# Nanobody design against a bacterial SnoaL-like domain

A leucine on a helix stood out in the binding site of this target, a bacterial SnoaL-like domain-containing protein. Aromatic side chains of the starting nanobody (VHH) gathered around it, near a cluster of target phenylalanines. All structures and outcomes here were computed, and none was checked by experiment.

Target sequence: MKRKEFIRQLLRCVDARDAGTFLAFLSNDVTFRFGNSEAVRGKAEVHTVVDLFFQSIRSLRHDILEQWEQGDASICHGLVTYTRVDSSTLTVPFANIFNFKDELISEYYIFADVSELHKAPQLAHPTK

Starting nanobody: QVQLQESGGGLVQPGGSLRLSCAASGFTFSDKSMRWYRQAPGEEREFVAFISSSGSSTNYADSVKGRFTISRDNGKNTLYLQMNSLKPEDTAVYFCVAQLLDFDYSWGQGTQVTVSS

Backbone model:
Amino acid sequence: MKRKEFIRQLLRCVDARDAGTFLAFLSNDVTFRFGNSEAVRGKAEVHTVVDLFFQSIRSLRHDILEQWEQGDASICHGLVTYTRVDSSTLTVPFANIFNFKDELISEYYIFADVSELHKAPQLAHPTK
Amino acid sequence: QVQLQESGGGLVQPGGSLRLSCAASGFTFSDKSMRWYRQAPGEEREFVAFISSSGSSTNYADSVKGRFTISRDNGKNTLYLQMNSLKPEDTAVYFCVAQLLDFDYSWGQGTQVTVSS
């Protein structure tokens, strides 16, 4: 219950694109990984890559459908909607796995397929 | 090996123009969004411009809107920055940046632009 609300507050900070407040949920030695990207270690490195990502979009919003806890692990999933700089949108399923150390997140794994976020619509190969 | 090679920098008088190029190799250029960043002496790197993989969406820092134009040629694997009406405050090293994955970015070595009277 306390951790479920902690994670909801974290995602509200992400949705506000407030990297400074978001980083306060993380331990100093945090491991962060998004999908197929290489893991990022430490708050300073996480700040850098998160800021670069936020600059590539107009906004985002997470809609959590379910949350689970076991021990120091917490899991949530739902839908995330990105608004591109041209105002078009992309909505995809997401899942997050968090591992806590003390009261802070020490591991933060994000699973979502955002491969279409920065691509123009691709035409199917024309059949002749 | 991902490679980004900027060119086209130089010394120019205020009000002048330059066109920067960035040759890309080692990844599928047409699938990746691209950016220009710049860094003035003693300052942090700052965003300049963004272009989507197709070129259909662009975004600019307020300080360069109306003066700079980002473009790309996916047939030549090349990113461009057309810089018009240059000001002394545009003096910086300009970097080509590729988003390879959601949180994986590759940076070029940069090209110096100096705007001086």

Residues are numbered sequentially along each chain, without an antibody numbering scheme. The leucine was target L52, met by binder Y37, Y105 and W107, while binder F103 reached target F32, F34 and F53. Each step mutated the baseline, meaning the best design up to that point.

Step 1. The predicted outcome of N to D at position 59 with Y to H at position 105 was a loss of binding. Binder N59 (CDR2) had rested against target V85, and Y105 (CDR3) against target L52. The variant could not be placed reliably on the target, so its contacts were unknown. A charge beside valine or a smaller, more polar ring beside leucine could each have been costly. Neither mutation was kept.

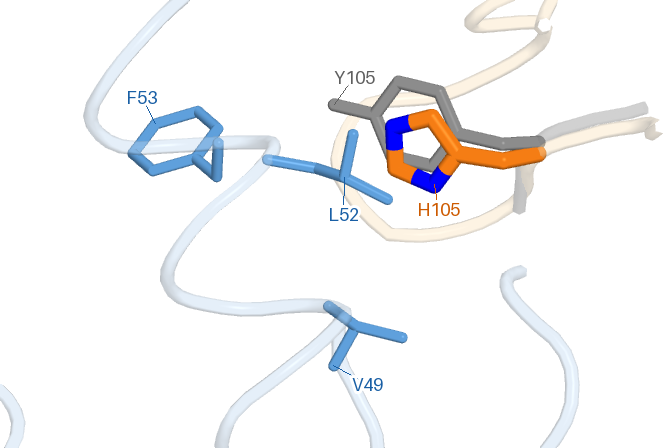
Y to H at binder position 105 near target V49, L52 and F53, with the old side chain in gray, the new one in orange and target residues in blue. Here and below, any dashes link polar atoms that lie close in one sampled model; some don't hold up in repeat predictions, and the text doesn't count them.

Step 2. With R to Y at position 35, predicted binding went up sharply. In CDR1, the arginine had only grazed target L52 and S56. The tyrosine lay against L52 and hydrogen-bonded to its backbone. Binder N59 also gained a hydrogen bond to the backbone of target Q55, and binder Y105 reached target V49. A neutral ring probably covered the leucine better than a flexible, charged side chain. This variant became the baseline.

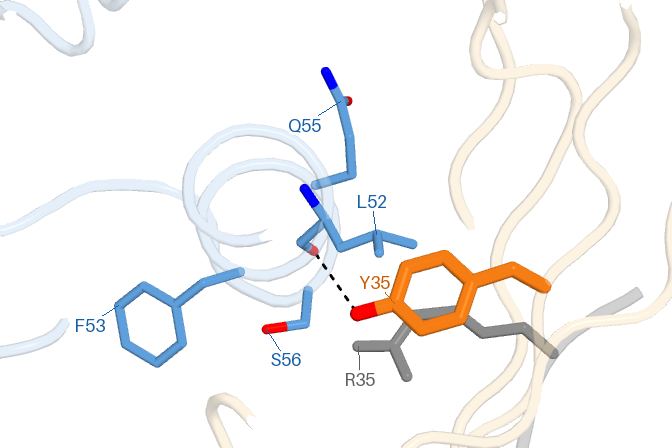
R to Y at binder position 35, with target L52, F53, Q55 and S56.

Step 3. For F to L at position 50, the computed result was weaker binding. Either side chain at this CDR2 position touched target S56. With leucine, however, binder S57 lost target V85 and binder N59 lost its bond to the Q55 backbone. The phenyl ring may have helped hold its neighbors against the target, and it was retained.

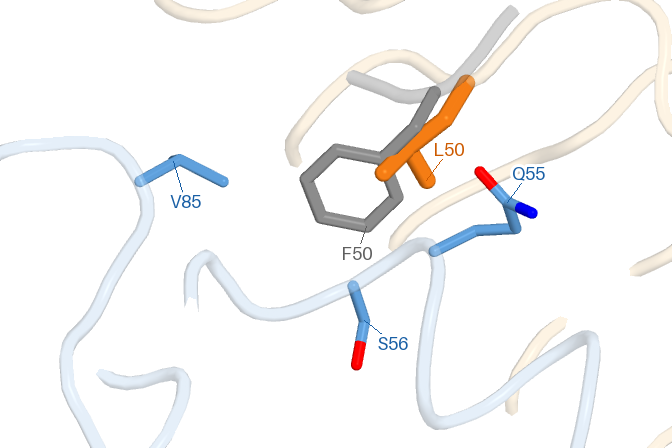
F to L at binder position 50, with target Q55, S56 and V85.

Step 4. Predicted binding strength for L to F at position 101 seemed level with the baseline. The CDR3 leucine had leaned on target N36, whereas the phenylalanine only brushed S37. These polar neighbors apparently offered little to a larger hydrophobic group, and L101 stayed.

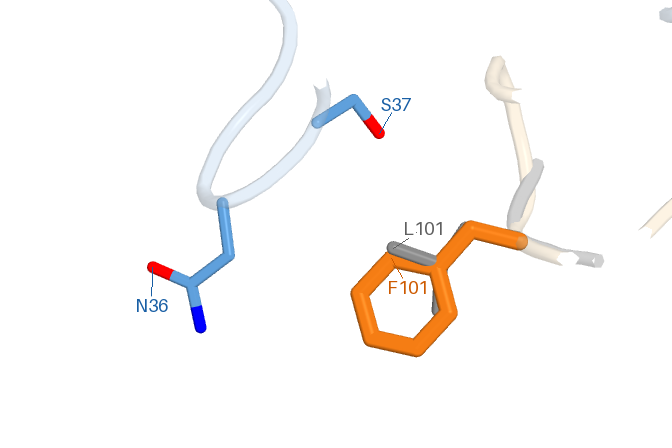
L to F at binder position 101, with target N36 and S37.

Step 5. Under D to K at position 102 and Y to V at position 105, modelled binding was severely impaired. In CDR3, D102 had touched target F53 and V114 and hydrogen-bonded to H118. Lysine kept V114 and the bond to H118 but left F53. Binder Y105 had covered target V49 and L52 and bonded to the F53 backbone, while the short valine reached only L52. Reduced coverage of the helix was a plausible cause, though the charge reversal could also have mattered. Both mutations were dropped.

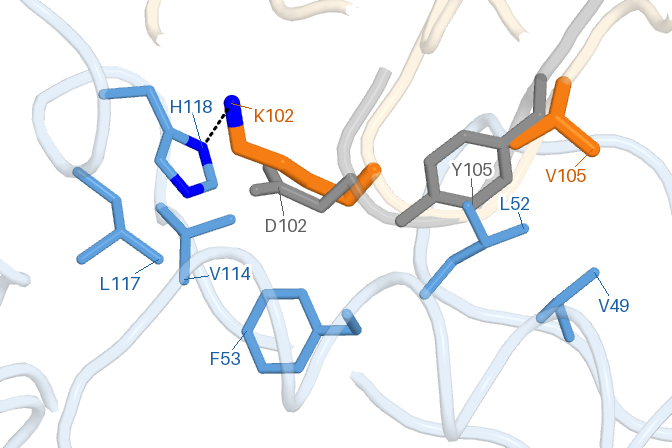
D to K at binder position 102 and Y to V at 105, with target V49, L52, F53, V114, L117 and H118.

Step 6. The expected outcome of S to G at position 53 was no real change in binding. This CDR2 serine had made only marginal contact with target H118, and glycine made none that persisted. The hydroxyl seemed to contribute little, and the baseline stood.

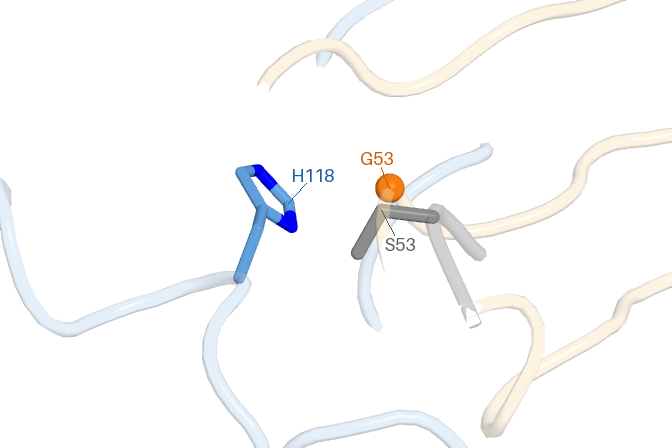
S to G at binder position 53, with target H118.

Step 7. With Y to R at position 35 and F to L at position 50, predicted binding went down steeply. The mutations removed the tyrosine that bonded to the backbone of target L52 and the phenyl ring beside target S56, and no dependable complex emerged. The result agreed with steps 2 and 3, where arginine and leucine had separately been the poorer choices. Both rings stayed.

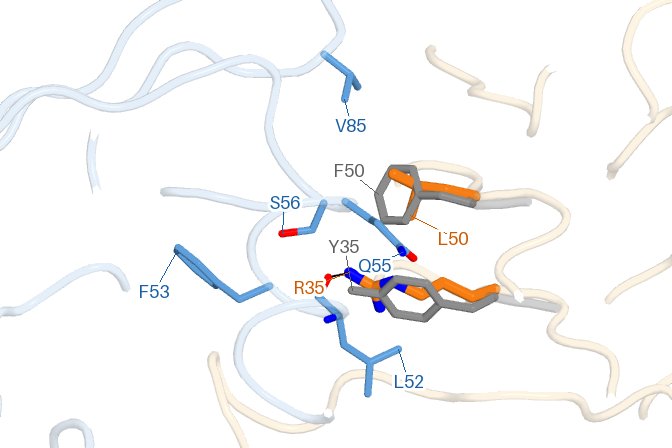
Y to R at binder position 35 and F to L at 50, with target L52, F53, Q55, S56 and V85.

Step 8. For S to Y at position 57, D to S at position 102 and Y to F at position 105, the computed result was tighter binding. Binder Y57 (CDR2) met target V85 as the serine had, but with a larger side chain. Binder S102 gave up target V114 yet kept F53 and the hydrogen bond to H118, so that bond needed no charge. Binder F105 still covered target V49 and L52, without the bond to the F53 backbone.

Elsewhere, binder R45 formed a salt bridge with target E45, and binder Q99 bonded to target S56. Binder N59 lost its bond to the Q55 backbone, and binder D104 eased away from target S37. No single mutation could be credited, and all three entered the baseline.

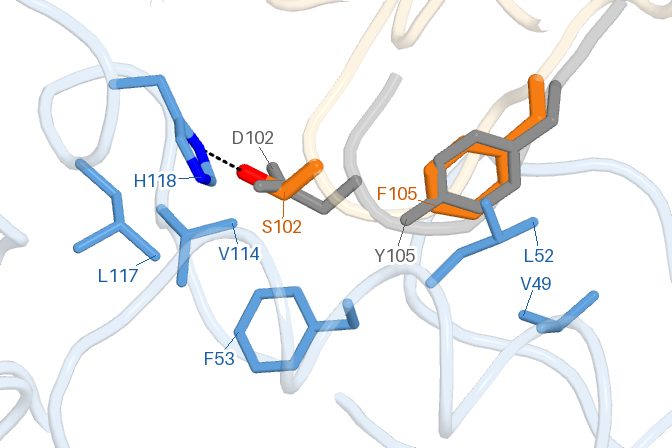
D to S at binder position 102 and Y to F at 105, with target V49, L52, F53, V114, L117 and H118.

Step 9. Predicted binding strength for N to G at position 59, V to L at position 97 and D to S at position 104 seemed far below the baseline. Glycine removed the hydrogen bond that N59 was making to target Q55. In CDR3, L97 touched target L52 as valine had, and S104 settled closer to target S37. Binder L101 and F103 picked up target N36 and V50, respectively, but framework Y37 lost its bonds to target D51 and the L52 backbone, and the salt bridge to E45 broke. The bulkier leucine might have displaced the helix, although its effect was not isolated. The set was discarded.

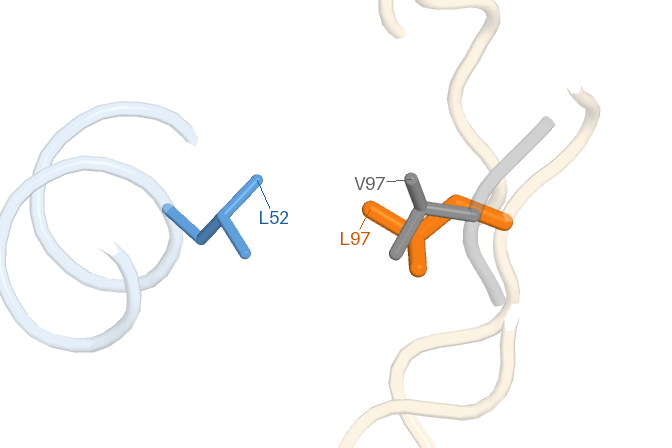
V to L at binder position 97, with target L52.

Step 10. Under F to Y at position 103 and F to L at position 105, modelled binding was badly impaired. In CDR3, F103 had nestled among target F32, F34 and F53, with its backbone bonded to S37, and F105 had covered target V49 and L52. The variant's placement was too uncertain to interpret. A hydroxyl may have suited the nonpolar cluster poorly, or leucine may have been a poor substitute for the ring at 105. Both phenylalanines were retained.

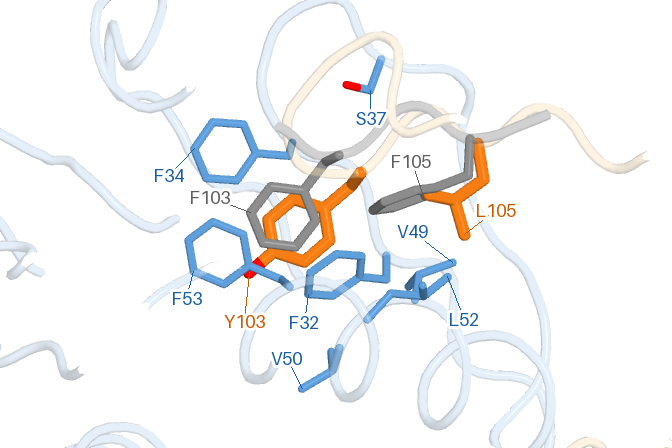
F to Y at binder position 103 and F to L at 105, with target F32, F34, S37, V49, V50, L52 and F53.

Step 11. The predicted outcome of Y to H at position 35 was essentially unchanged binding. Histidine still lay against target L52 but lacked the tyrosine's bond to its backbone. This suggested that a ring against the leucine mattered more than that hydrogen bond. Y35 remained in the baseline.

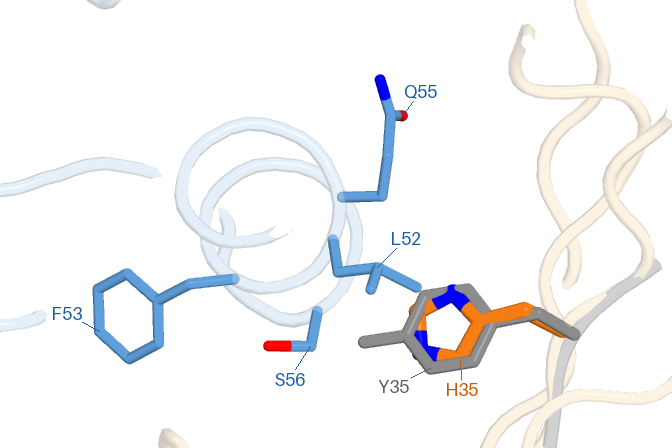
Y to H at binder position 35, with target L52, F53, Q55 and S56.

Step 12. With Y to W at position 35 and F to Y at position 50, expected binding went down. Tryptophan spread across target L52, Q55 and S56 but made no bond to the L52 backbone, and binder Y37 lost its own bond there. Binder Y50 kept target S56 but lost Q55. Enlarging both side chains may have crowded this part of the helix, and neither mutation was adopted.

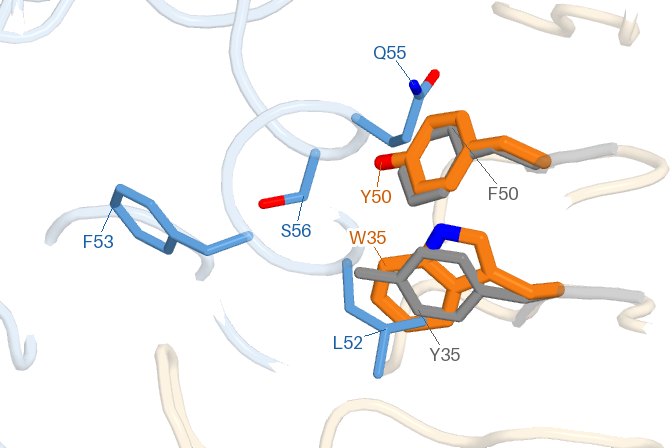
Y to W at binder position 35 and F to Y at 50, with target L52, F53, Q55 and S56.

Step 13. For Y to R at position 35 with Y to D at position 57, the computed result was much weaker binding. Charged residues replaced the rings that had met target L52 and V85, and no trustworthy arrangement was found. Given step 2, the arginine probably explained at least part of the loss, leaving the aspartate's share unknown. The baseline kept both tyrosines.

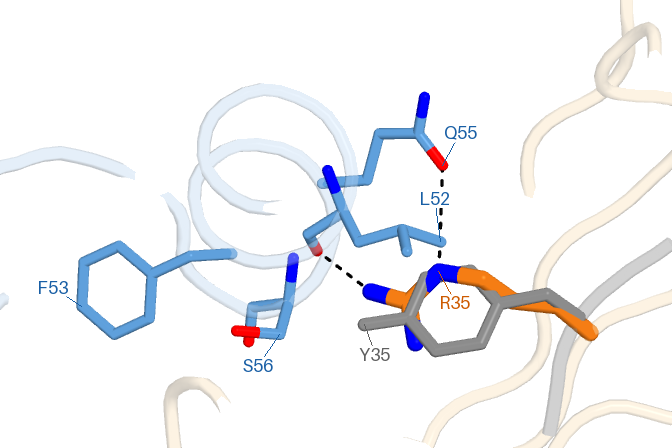
Y to R at binder position 35, with target L52, F53, Q55 and S56.

Step 14. Predicted binding strength for Y to K at position 57 with S to D at position 102 seemed much lower than the baseline's. Binder K57 kept target V85 and added D86, while D102 kept target F53 and the bond to H118 and regained V114. Binder F50, F103 and D104 also gained contact with target V85, V50 and S37, respectively. The contacts therefore did not explain the loss, though charges near nonpolar side chains may have been costly to shield from water. The pair was not kept.

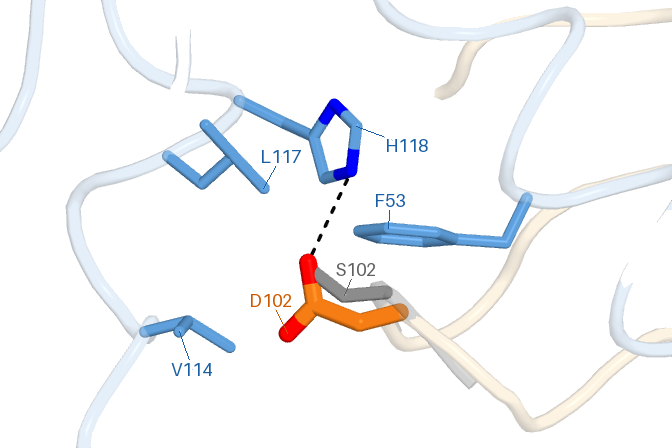
S to D at binder position 102, with target F53, V114, L117 and H118.

Step 15. Under S to G at position 56 and D to R at position 104, modelled binding was improved. Binder position 56 (CDR2) had no lasting contact with the target before or after. In CDR3, D104 had skimmed target S37, and arginine found no consistent partner. Direct contacts could not account for the gain, which might have reflected loop shape or overall charge. Both mutations were carried into the baseline.

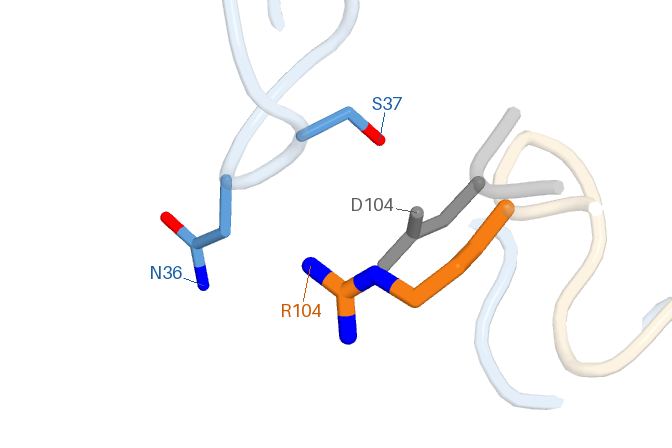
D to R at binder position 104, with target N36 and S37.

Step 16. The predicted outcome of F to I at position 105 was a large loss of binding. Isoleucine still touched target L52, but the salt bridge between binder R45 and target E45 disappeared. This lone mutation suggested that hydrophobicity was not enough here, and that the flat six-membered ring helped seat the helix against the binder. That reading also fitted the earlier variants with histidine, valine or leucine at this position. F105 stayed.

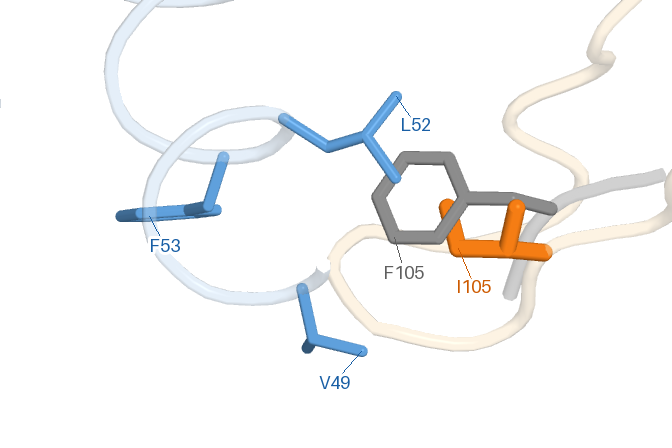
F to I at binder position 105, with target V49, L52 and F53.

The best design overall was the baseline from step 15, with a confidently modelled interface and much better predicted binding than the start. It carried R to Y at position 35, S to G at 56, S to Y at 57, D to S at 102, D to R at 104 and Y to F at 105.

Final nanobody: QVQLQESGGGLVQPGGSLRLSCAASGFTFSDKSMYWYRQAPGEEREFVAFISSSGGYTNYADSVKGRFTISRDNGKNTLYLQMNSLKPEDTAVYFCVAQLLSFRFSWGQGTQVTVSS

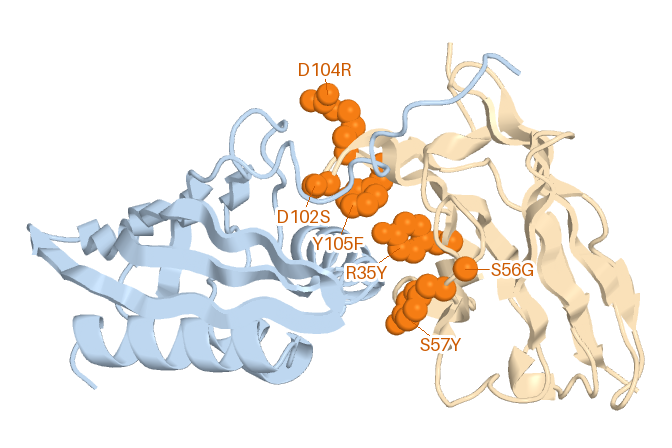
The whole final complex, with the target in pale blue, the binder in pale orange and the side chains that differ from the start as orange spheres.

The predictions favored a binder that surrounded target L52 with aromatic side chains, at positions 35, 37, 105 and 107, and set F103 among target F32, F34 and F53. Position 35 accepted tyrosine or histidine, position 105 did best with phenylalanine or tyrosine, and position 50, beside target Q55 and S56, preferred phenylalanine to leucine. Tyrosine at 57 against target V85 and a small, neutral partner for target H118 at 102 belonged to the best design, though neither was tested alone. Polar contacts completed the interface: binder Y37 with target D51, E44 with H47, R45 with E45, N59 with Q55, and Q99 with S56.

The clearest things for a predicted binder to avoid were arginine at 35, leucine at 50 and isoleucine at 105. Tryptophan at 35, tyrosine at 50 or 103, a charge at 57, replacement of N59, leucine at 97 and lysine at 102 were also suspect, but appeared only in combinations.